The target is the small subunit of nitrite reductase (NADH) from Acidobacteriaceae: MSHWVRLCGVKEIPEPGSVMEVEAEGVAICLANVNGRLAALDNWCPHRRGPLGAGWIEGEAVVCPWHSWAFNTVTGIAEPPERARVDVMPVKIENDDLLVNLG

The starting binder is a nanobody of 121 residues: QVQLVESGGGLVQAGGSLRLSCAASGFLSEDMFSGWYRQAPGKQRELVAAIIFKGKYHYADFVKGRFTISRGNAKNTVYLQMNSLSVEDTAVYYCATYSTGDDSDWGAMYWGQGTQVTVSS

In silico complex, binder last:
């Protein structure tokens, strides 16, 4: 079953090329604007729990600011040589709100 | 516990320069993240520049070569040299680091209180 919750208002979305930290129902989320495409990832890098939402974007990946582990925003898979993954959650815009599916 | 204090902000004309300083009261190792972030009114905080693990550097695209992050010789200071400032650079600037020391706050990100930069046209 889907579980769509409000993540933020559309005016609070990061600028293209930027990331931010957001929270929904106690879940910390990295919200990334990848050249106009919004992606929502688990905020916590599996390496040492660095905050992805305090990092930056390189290409299609979010880069953790602590040790530069990079995670693809479509698949959540870390770029080589790292072997790790973070959850990627579906998003959609309804009215003036960005929603995330926590289901 | 690390305390960070930013200084060097102020009012400057467009095209001008400022040098921001971040002084740390605790341990700063060469391997620790050191970064500058900014937040303008009504906007989200955004990364400006960082020195990351293994001494690599990152700058946000909007910097466009105008800013330089560096460490001071004392190894407890981080600078942001800001040149060719424009009105869009007006924001509160924050220094940030994380700790990997022997404290119970291992892995925590530390933030300063911020220093205001105002660019007038």
């Amino acid at each position: 079953m889907s579980h769509w919750v409000r993540l933020c208002g559309v005016k609070e979305i990061p600028e293209p090329g930027s990331v931010m930290e957001v929270e929904a129902e106690g879940v910390a989320i990295c919200l990334a604007n990848v050249n106009g495409r919004l992606a929502a990832l688990d905020n916590w890098c599996p390496h040492r729990r660095g905050p992805l939402g305090a990092g930056w974007i390189e290409g299609e990946a979010v880069v953790c600011p602590w040790h530069s582990w990079a995670f693809n925003t479509v698949t959540g898979i870390a770029e080589p040589p790292e072997r790790a993954r973070v959850d990627v959650m579906p998003v959609k815009i309804e009215n003036d709100d960005l929603l995330v599916n926590l289901g | 516990q690390v305390q960070l204090v930013e200084s060097g902000g102020g009012l400057v004309q467009a095209g001008g320069s400022l040098r921001l300083s971040c002084a740390a009261s605790g341990f700063l190792s060469e391997d620790m993240f050191s970064g500058w972030y900014r937040q303008a009114p009504g906007k989200q905080r955004e990364l400006v520049a960082a020195i990351i693990f293994k001494g690599k550097y990152h700058y946000a695209d909007f910097v466009k070569g105008r800013f330089t992050i560096s460490r001071g010789n004392a190894k407890n200071t981080v600078y942001l040299q800001m040149n060719s400032l424009s009105v869009e650079d007006t924001a509160v600037y924050y220094c940030a680091t994380y700790s990997t020391g022997d404290d119970s706050d291992w892995g925590a990100m530390y933030w300063g209180q911020g220093t205001q930069v105002t660019v007038s046209s």

The site centers on a target loop bearing Pro65, Trp66 and His67, together with Trp56 and Ser68 on strands and the loop residues Arg48, Arg49 and Ala54. At the outset, binder Phe33 rests on target Pro65, Tyr98 on Trp66, Phe53 on His67 and Trp106 on Arg48. Binder Leu47, Ile52 and His58 gather around target Trp56, and binder Tyr37 hydrogen-bonds to the backbone of target Ala54. Numbering is sequential along each chain and follows no antibody scheme.

All structures and binding changes here come from computation, with nothing measured in the lab. Each variant is made from, and compared with, the best design so far, called the parent sequence.

Does Phe33Tyr, in CDR1, improve predicted recognition of the target?

Result: No, predicted recognition worsens, and Phe33 stays. The phenylalanine lies against target Pro65. An added hydroxyl may be unwelcome at that nonpolar contact, but the variant cannot be placed reliably on the target, so this remains a guess.

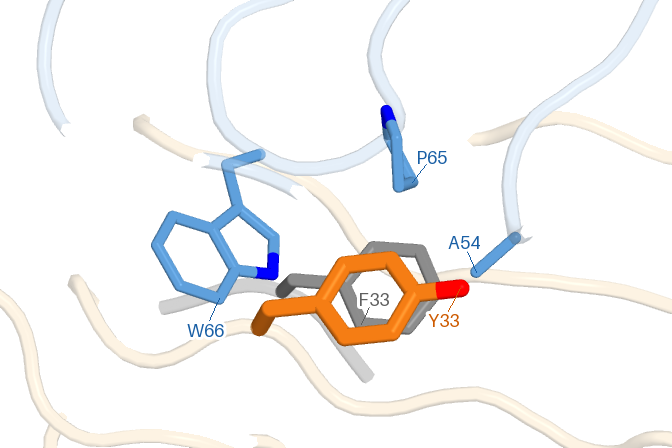
Phe33Tyr, with the old side chain in gray, the new one in orange, and target Ala54, Pro65 and Trp66 in blue. Throughout, dashed lines are the polar contacts of just the one model drawn; the text follows the consensus of the predictions, so the two can differ.

A quick check on Ser99Ala, in CDR3: gain, loss or wash?

Result: A predicted gain, and Ala99 enters the parent sequence. The mutation removes a hydroxyl, but neither residue touches the target consistently, so the contacts do not explain the improvement.

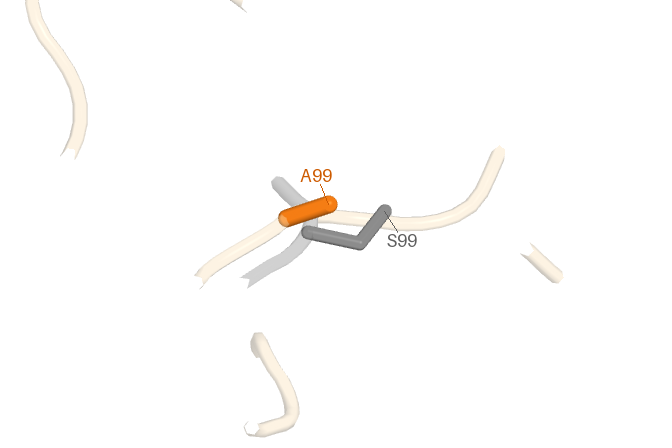
Ser99Ala, with no target residue near enough to be drawn.

If we make Ile52Gln, in CDR2, do we lose affinity?

Result: No, we are predicted to gain it, and Gln52 is kept. Isoleucine leans on target Trp56, whereas glutamine lies against target Pro65 and hydrogen-bonds to its backbone and to Ser68. Binder Phe53 gains packing and a backbone-to-backbone hydrogen bond with target Trp66, and binder Lys43 forms a salt bridge with target Glu15. The amide probably helps by pairing with polar groups that a hydrocarbon cannot satisfy.

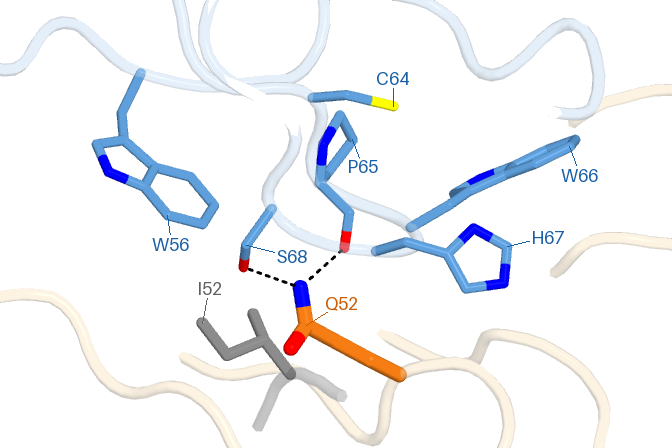
Ile52Gln beside target Trp56 and the stretch from Cys64 to Ser68.

Which better describes the CDR2 variant His58Ile: a stronger binder than the parent sequence, or a weaker one?

Result: A weaker one, by prediction, so His58 remains. Both side chains contact target Trp56. The flat imidazole may fit against the indole better than a branched aliphatic group does.

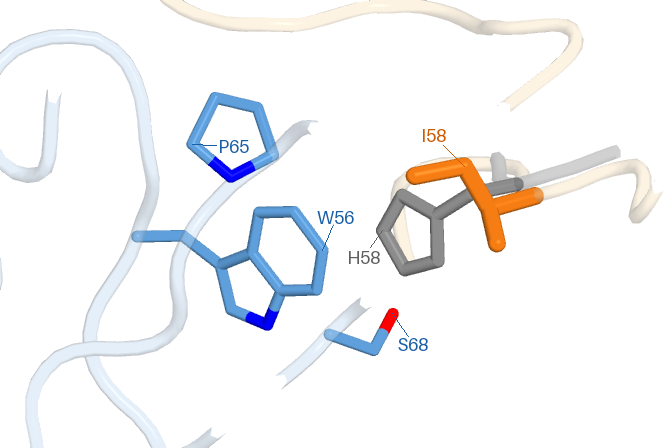
His58Ile with target Trp56, Pro65 and Ser68.

Suppose someone swaps in Met32Tyr, in CDR1. Would that be an upgrade for binding?

Result: Yes, a predicted upgrade, and Tyr32 is carried forward. Neither the flexible methionine nor the aromatic tyrosine holds a stable contact with the target, which leaves the cause open.

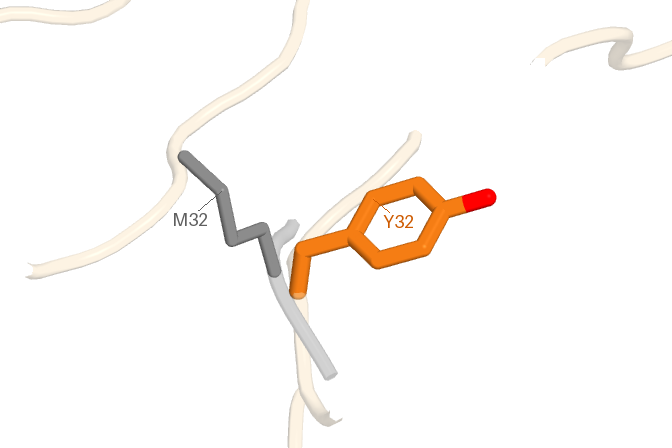
Met32Tyr, with no target residue within drawing range.

Does Tyr98Gly, in CDR3, confer improved recognition of the target?

Result: Yes, modelled recognition improves, and Gly98 joins the parent sequence. Tyrosine sits against target Trp66, which glycine only grazes. Binder Thr100 now meets that tryptophan, while binder Gln52 loses a contact with it. Removing the bulky ring may let CDR3 settle differently around Trp66.

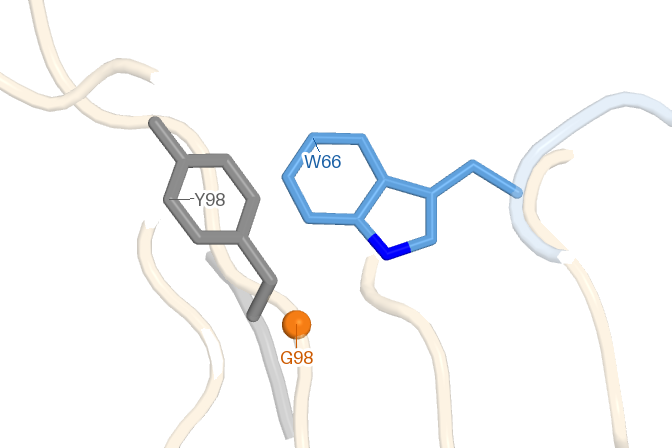
Tyr98Gly next to target Trp66.

Next, Gly107Glu, in CDR3: gain, loss or wash?

Result: A computed wash, so Gly107 stays. Glycine only brushes target Trp44, Arg49 and Trp66. Glutamate makes a salt bridge with target Arg48 and rests on Trp66, but binder Thr100 loses its own contact with that ring. The changes may cancel, especially as a charged group pays to shed water.

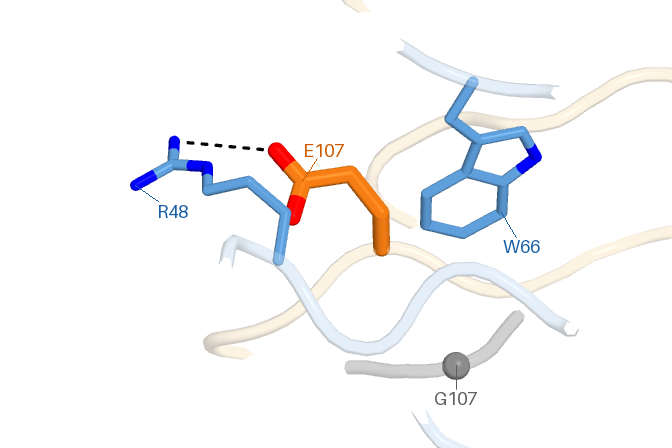
Gly107Glu near target Arg48 and Trp66, with the old binder laid onto the new pose.

If we make Trp106Asn, in CDR3, do we lose affinity?

Result: No, predicted affinity is kept, though without a gain the parent sequence retains Trp106. The tryptophan now lies against target Arg49, and the much smaller asparagine does too. This contact apparently does not require a large aromatic ring.

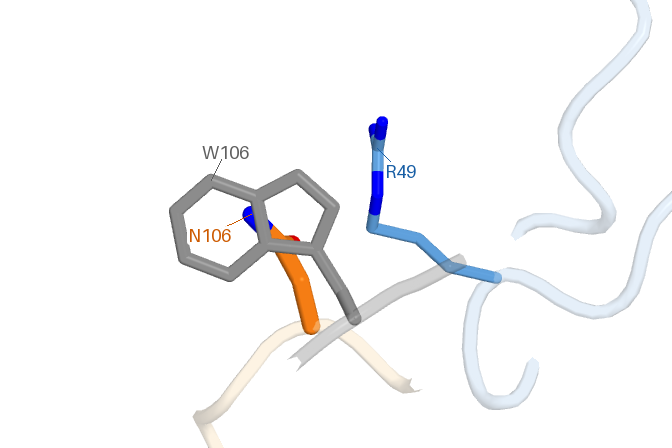
Trp106Asn beside target Arg49.

Is the Gly107Phe variant a stronger binder than the parent sequence, or a weaker one?

Result: Neither; it is predicted to bind about equally, and Gly107 remains. Glycine's glancing contacts give way to a phenyl ring against target Trp66, and binder Thr100 again loses its place there. As with glutamate, one contact seems to be traded for another.

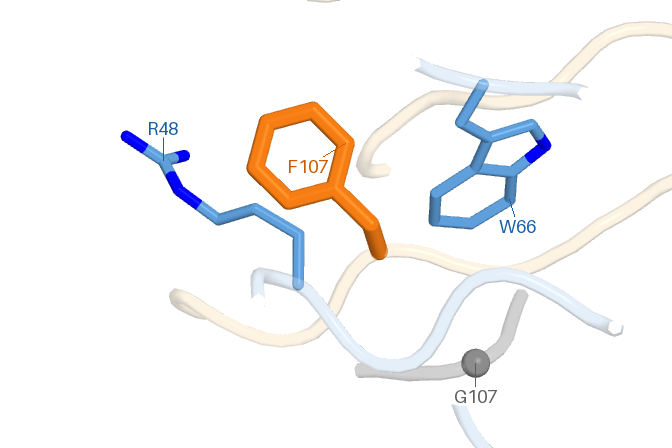
Gly107Phe near target Arg48 and Trp66, with the old binder superimposed on the new pose.

Suppose we introduce His58Tyr. Would that be an upgrade for binding?

Result: No, a large predicted downgrade, and His58 is retained. Tyrosine touches target Trp56 just as histidine does, so the contacts alone do not account for the drop. With isoleucine also faring worse, the position may need histidine's particular combination of compact size, flat shape and polarity.

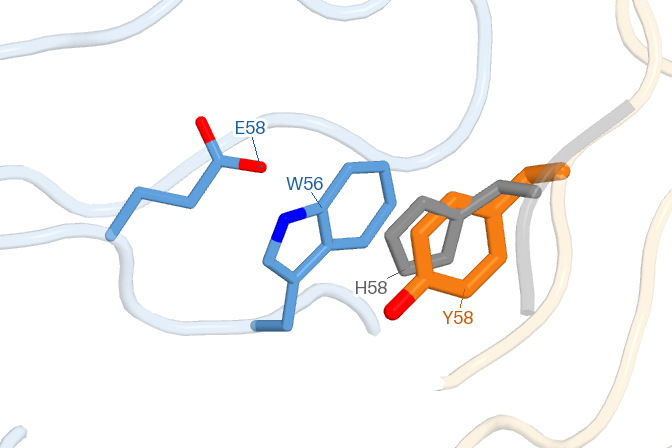
His58Tyr with target Trp56 and Glu58.

Does Phe33Pro improve recognition of the target?

Result: No, predicted recognition worsens sharply, and Phe33 stays. In the parent sequence, its ring spans target Pro65 and Trp66, while proline reaches only Trp66. Binder Gln52 shifts its hydrogen bond from the backbone of target Pro65 to that of Cys64 and picks up contacts with Trp56 and Trp66. Binder Phe53 stops packing against target Trp66. The phenyl ring at 33 may therefore help hold its neighbors in register.

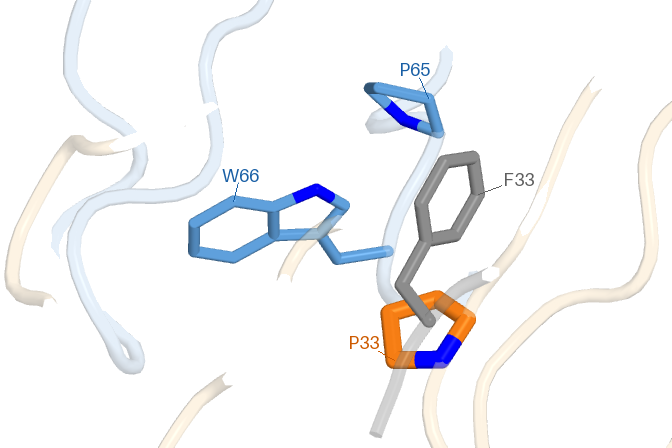
Phe33Pro beside target Pro65 and Trp66.

A quick check on Phe33Thr: gain, loss or wash?

Result: A large predicted loss, leaving the parent sequence unchanged. Threonine touches target Trp56 and hydrogen-bonds to Ser68, and its backbone bonds to that of Trp66. Binder Tyr32 also reaches target Trp66 and His67, and binder Ala50 reaches Trp56. However, the phenyl packing on Pro65 and Trp66 is gone, binder Gln52 loses both its hydrogen bond and its packing with Pro65, and binder Tyr37 no longer rests on target Ala54. The new contacts appear to be poor substitutes for the hold on Pro65.

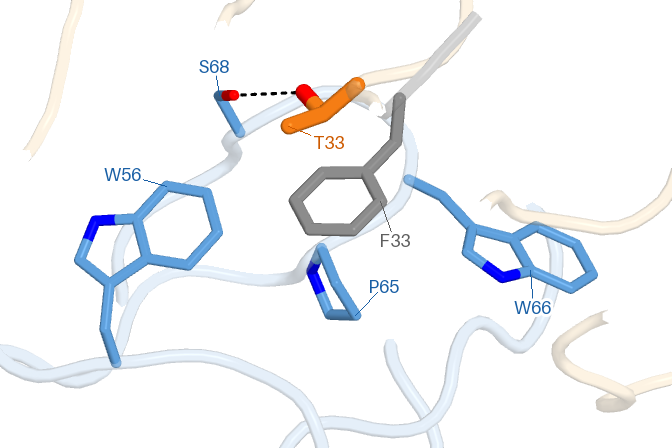
Phe33Thr with target Trp56, Pro65, Trp66 and Ser68, the old binder overlaid on the new pose.

If we make Gln52Tyr, do we lose affinity?

Result: Yes, predicted affinity falls steeply, so Gln52 stays. Tyrosine lies against target Trp56 and Ser68 but does not reproduce glutamine's hydrogen bonds to Ser68 and the Pro65 backbone. Packing is also lost between binder Phe53 and target Trp66, and between binder Gln44 and target Pro14. Together with the isoleucine comparison, this suggests that well-placed hydrogen bonds matter more here than nonpolar surface.

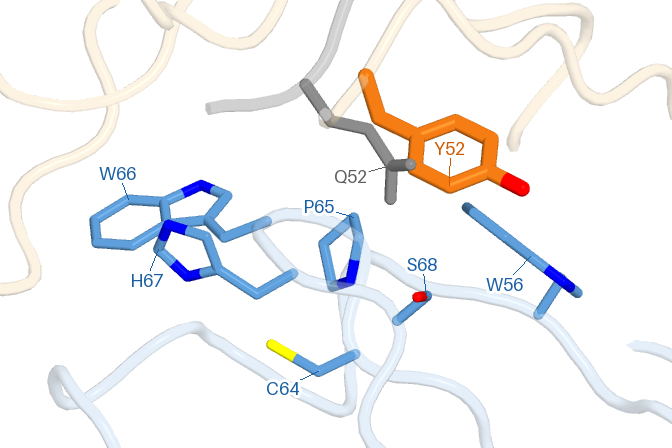
Gln52Tyr beside target Trp56 and residues Cys64 through Ser68.

Which better describes the Trp106Pro variant: stronger than the parent sequence, or weaker?

Result: Neither; its computed binding is equivalent, and Trp106 remains. Proline scarcely reaches target Arg49, on which tryptophan rests. Since asparagine is tolerated too, the indole probably contributes little in this parent sequence.

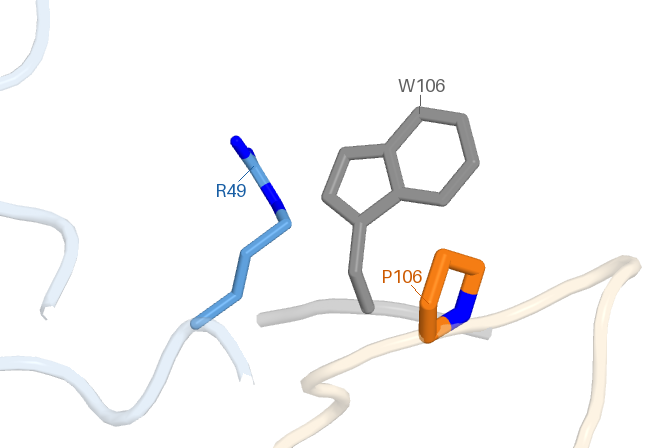
Trp106Pro next to target Arg49.

Suppose someone swaps in Phe33Ile. Would that be an upgrade?

Result: No, a severe downgrade in predicted binding, and Phe33 is kept. Isoleucine still contacts target Pro65 and Trp66. Yet binder Gln52 trades packing on Pro65 for Trp56, and binder Phe53 loses its backbone hydrogen bond and packing with Trp66. Hydrophobicity alone seems insufficient: tyrosine, proline, threonine and isoleucine all fall short, pointing to a close fit for the unsubstituted phenyl ring.

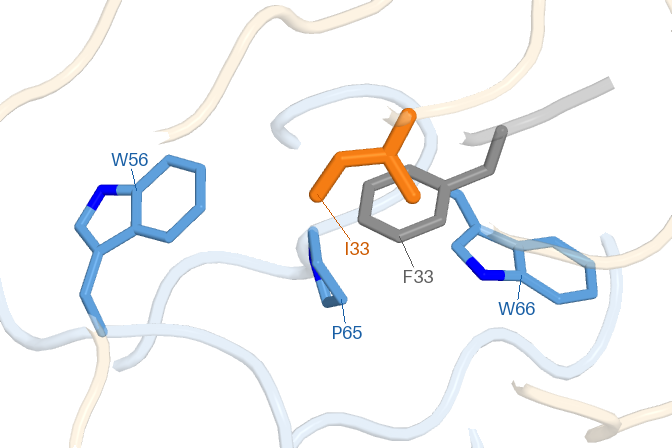
Phe33Ile with target Trp56, Pro65 and Trp66.

Does Thr100Leu, in CDR3, confer improved recognition of the target?

Result: Yes, predicted recognition improves, and Leu100 is adopted. Threonine contacts target Trp66, whereas leucine lies against target Arg48, and binder Gly107 gains a backbone-to-backbone hydrogen bond with that arginine. Leucine plausibly suits the aliphatic stem of the arginine and helps bring the two backbones together.

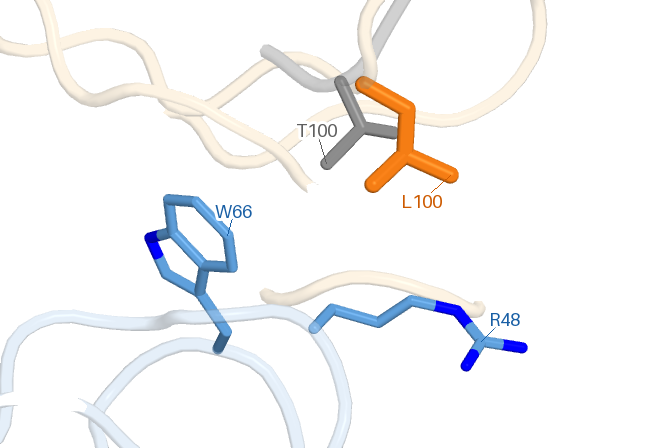
Thr100Leu with target Arg48 and Trp66.

The best design combines Met32Tyr, Ile52Gln, Tyr98Gly, Ser99Ala and Thr100Leu. Its interface is modelled with confidence, and it is predicted to bind far better than the starting nanobody.

Its sequence is: QVQLVESGGGLVQAGGSLRLSCAASGFLSEDYFSGWYRQAPGKQRELVAAIQFKGKYHYADFVKGRFTISRGNAKNTVYLQMNSLSVEDTAVYYCATGALGDDSDWGAMYWGQGTQVTVSS

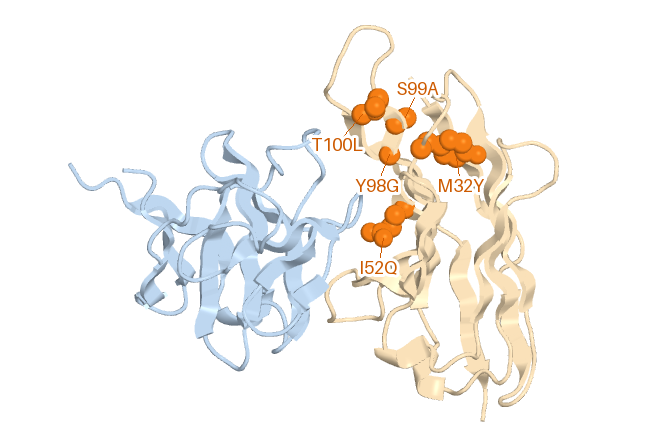
The final complex, with the target in pale blue, the binder in pale orange, and side chains that differ from the start as orange spheres.

The predictions favor a binder that holds the target's Pro65 to Ser68 segment through both shape and hydrogen bonding. On the binder, that means phenylalanine at 33 to cover Pro65 and Trp66, glutamine at 52 to bond with Ser68 and the Pro65 backbone, and Phe53 lying on Trp66 and His67 with its backbone bond intact. Histidine is the best residue tried at 58, against target Trp56. Framework residues Tyr37, Lys43, Gln44 and Leu47 extend the interface, though no variant tests them.

In CDR3, the predictions favor glycine at 98, alanine at 99 and leucine at 100, the last facing target Arg48. Like Tyr32 in CDR1, Ala99 helps without a consistent contact. Binder positions 106 and 107 tolerate quite different side chains without benefit, at least before Leu100 is present. The changes to avoid are replacing Phe33, putting tyrosine at 52 or 58, and buying extra contacts at the expense of those with target Pro65.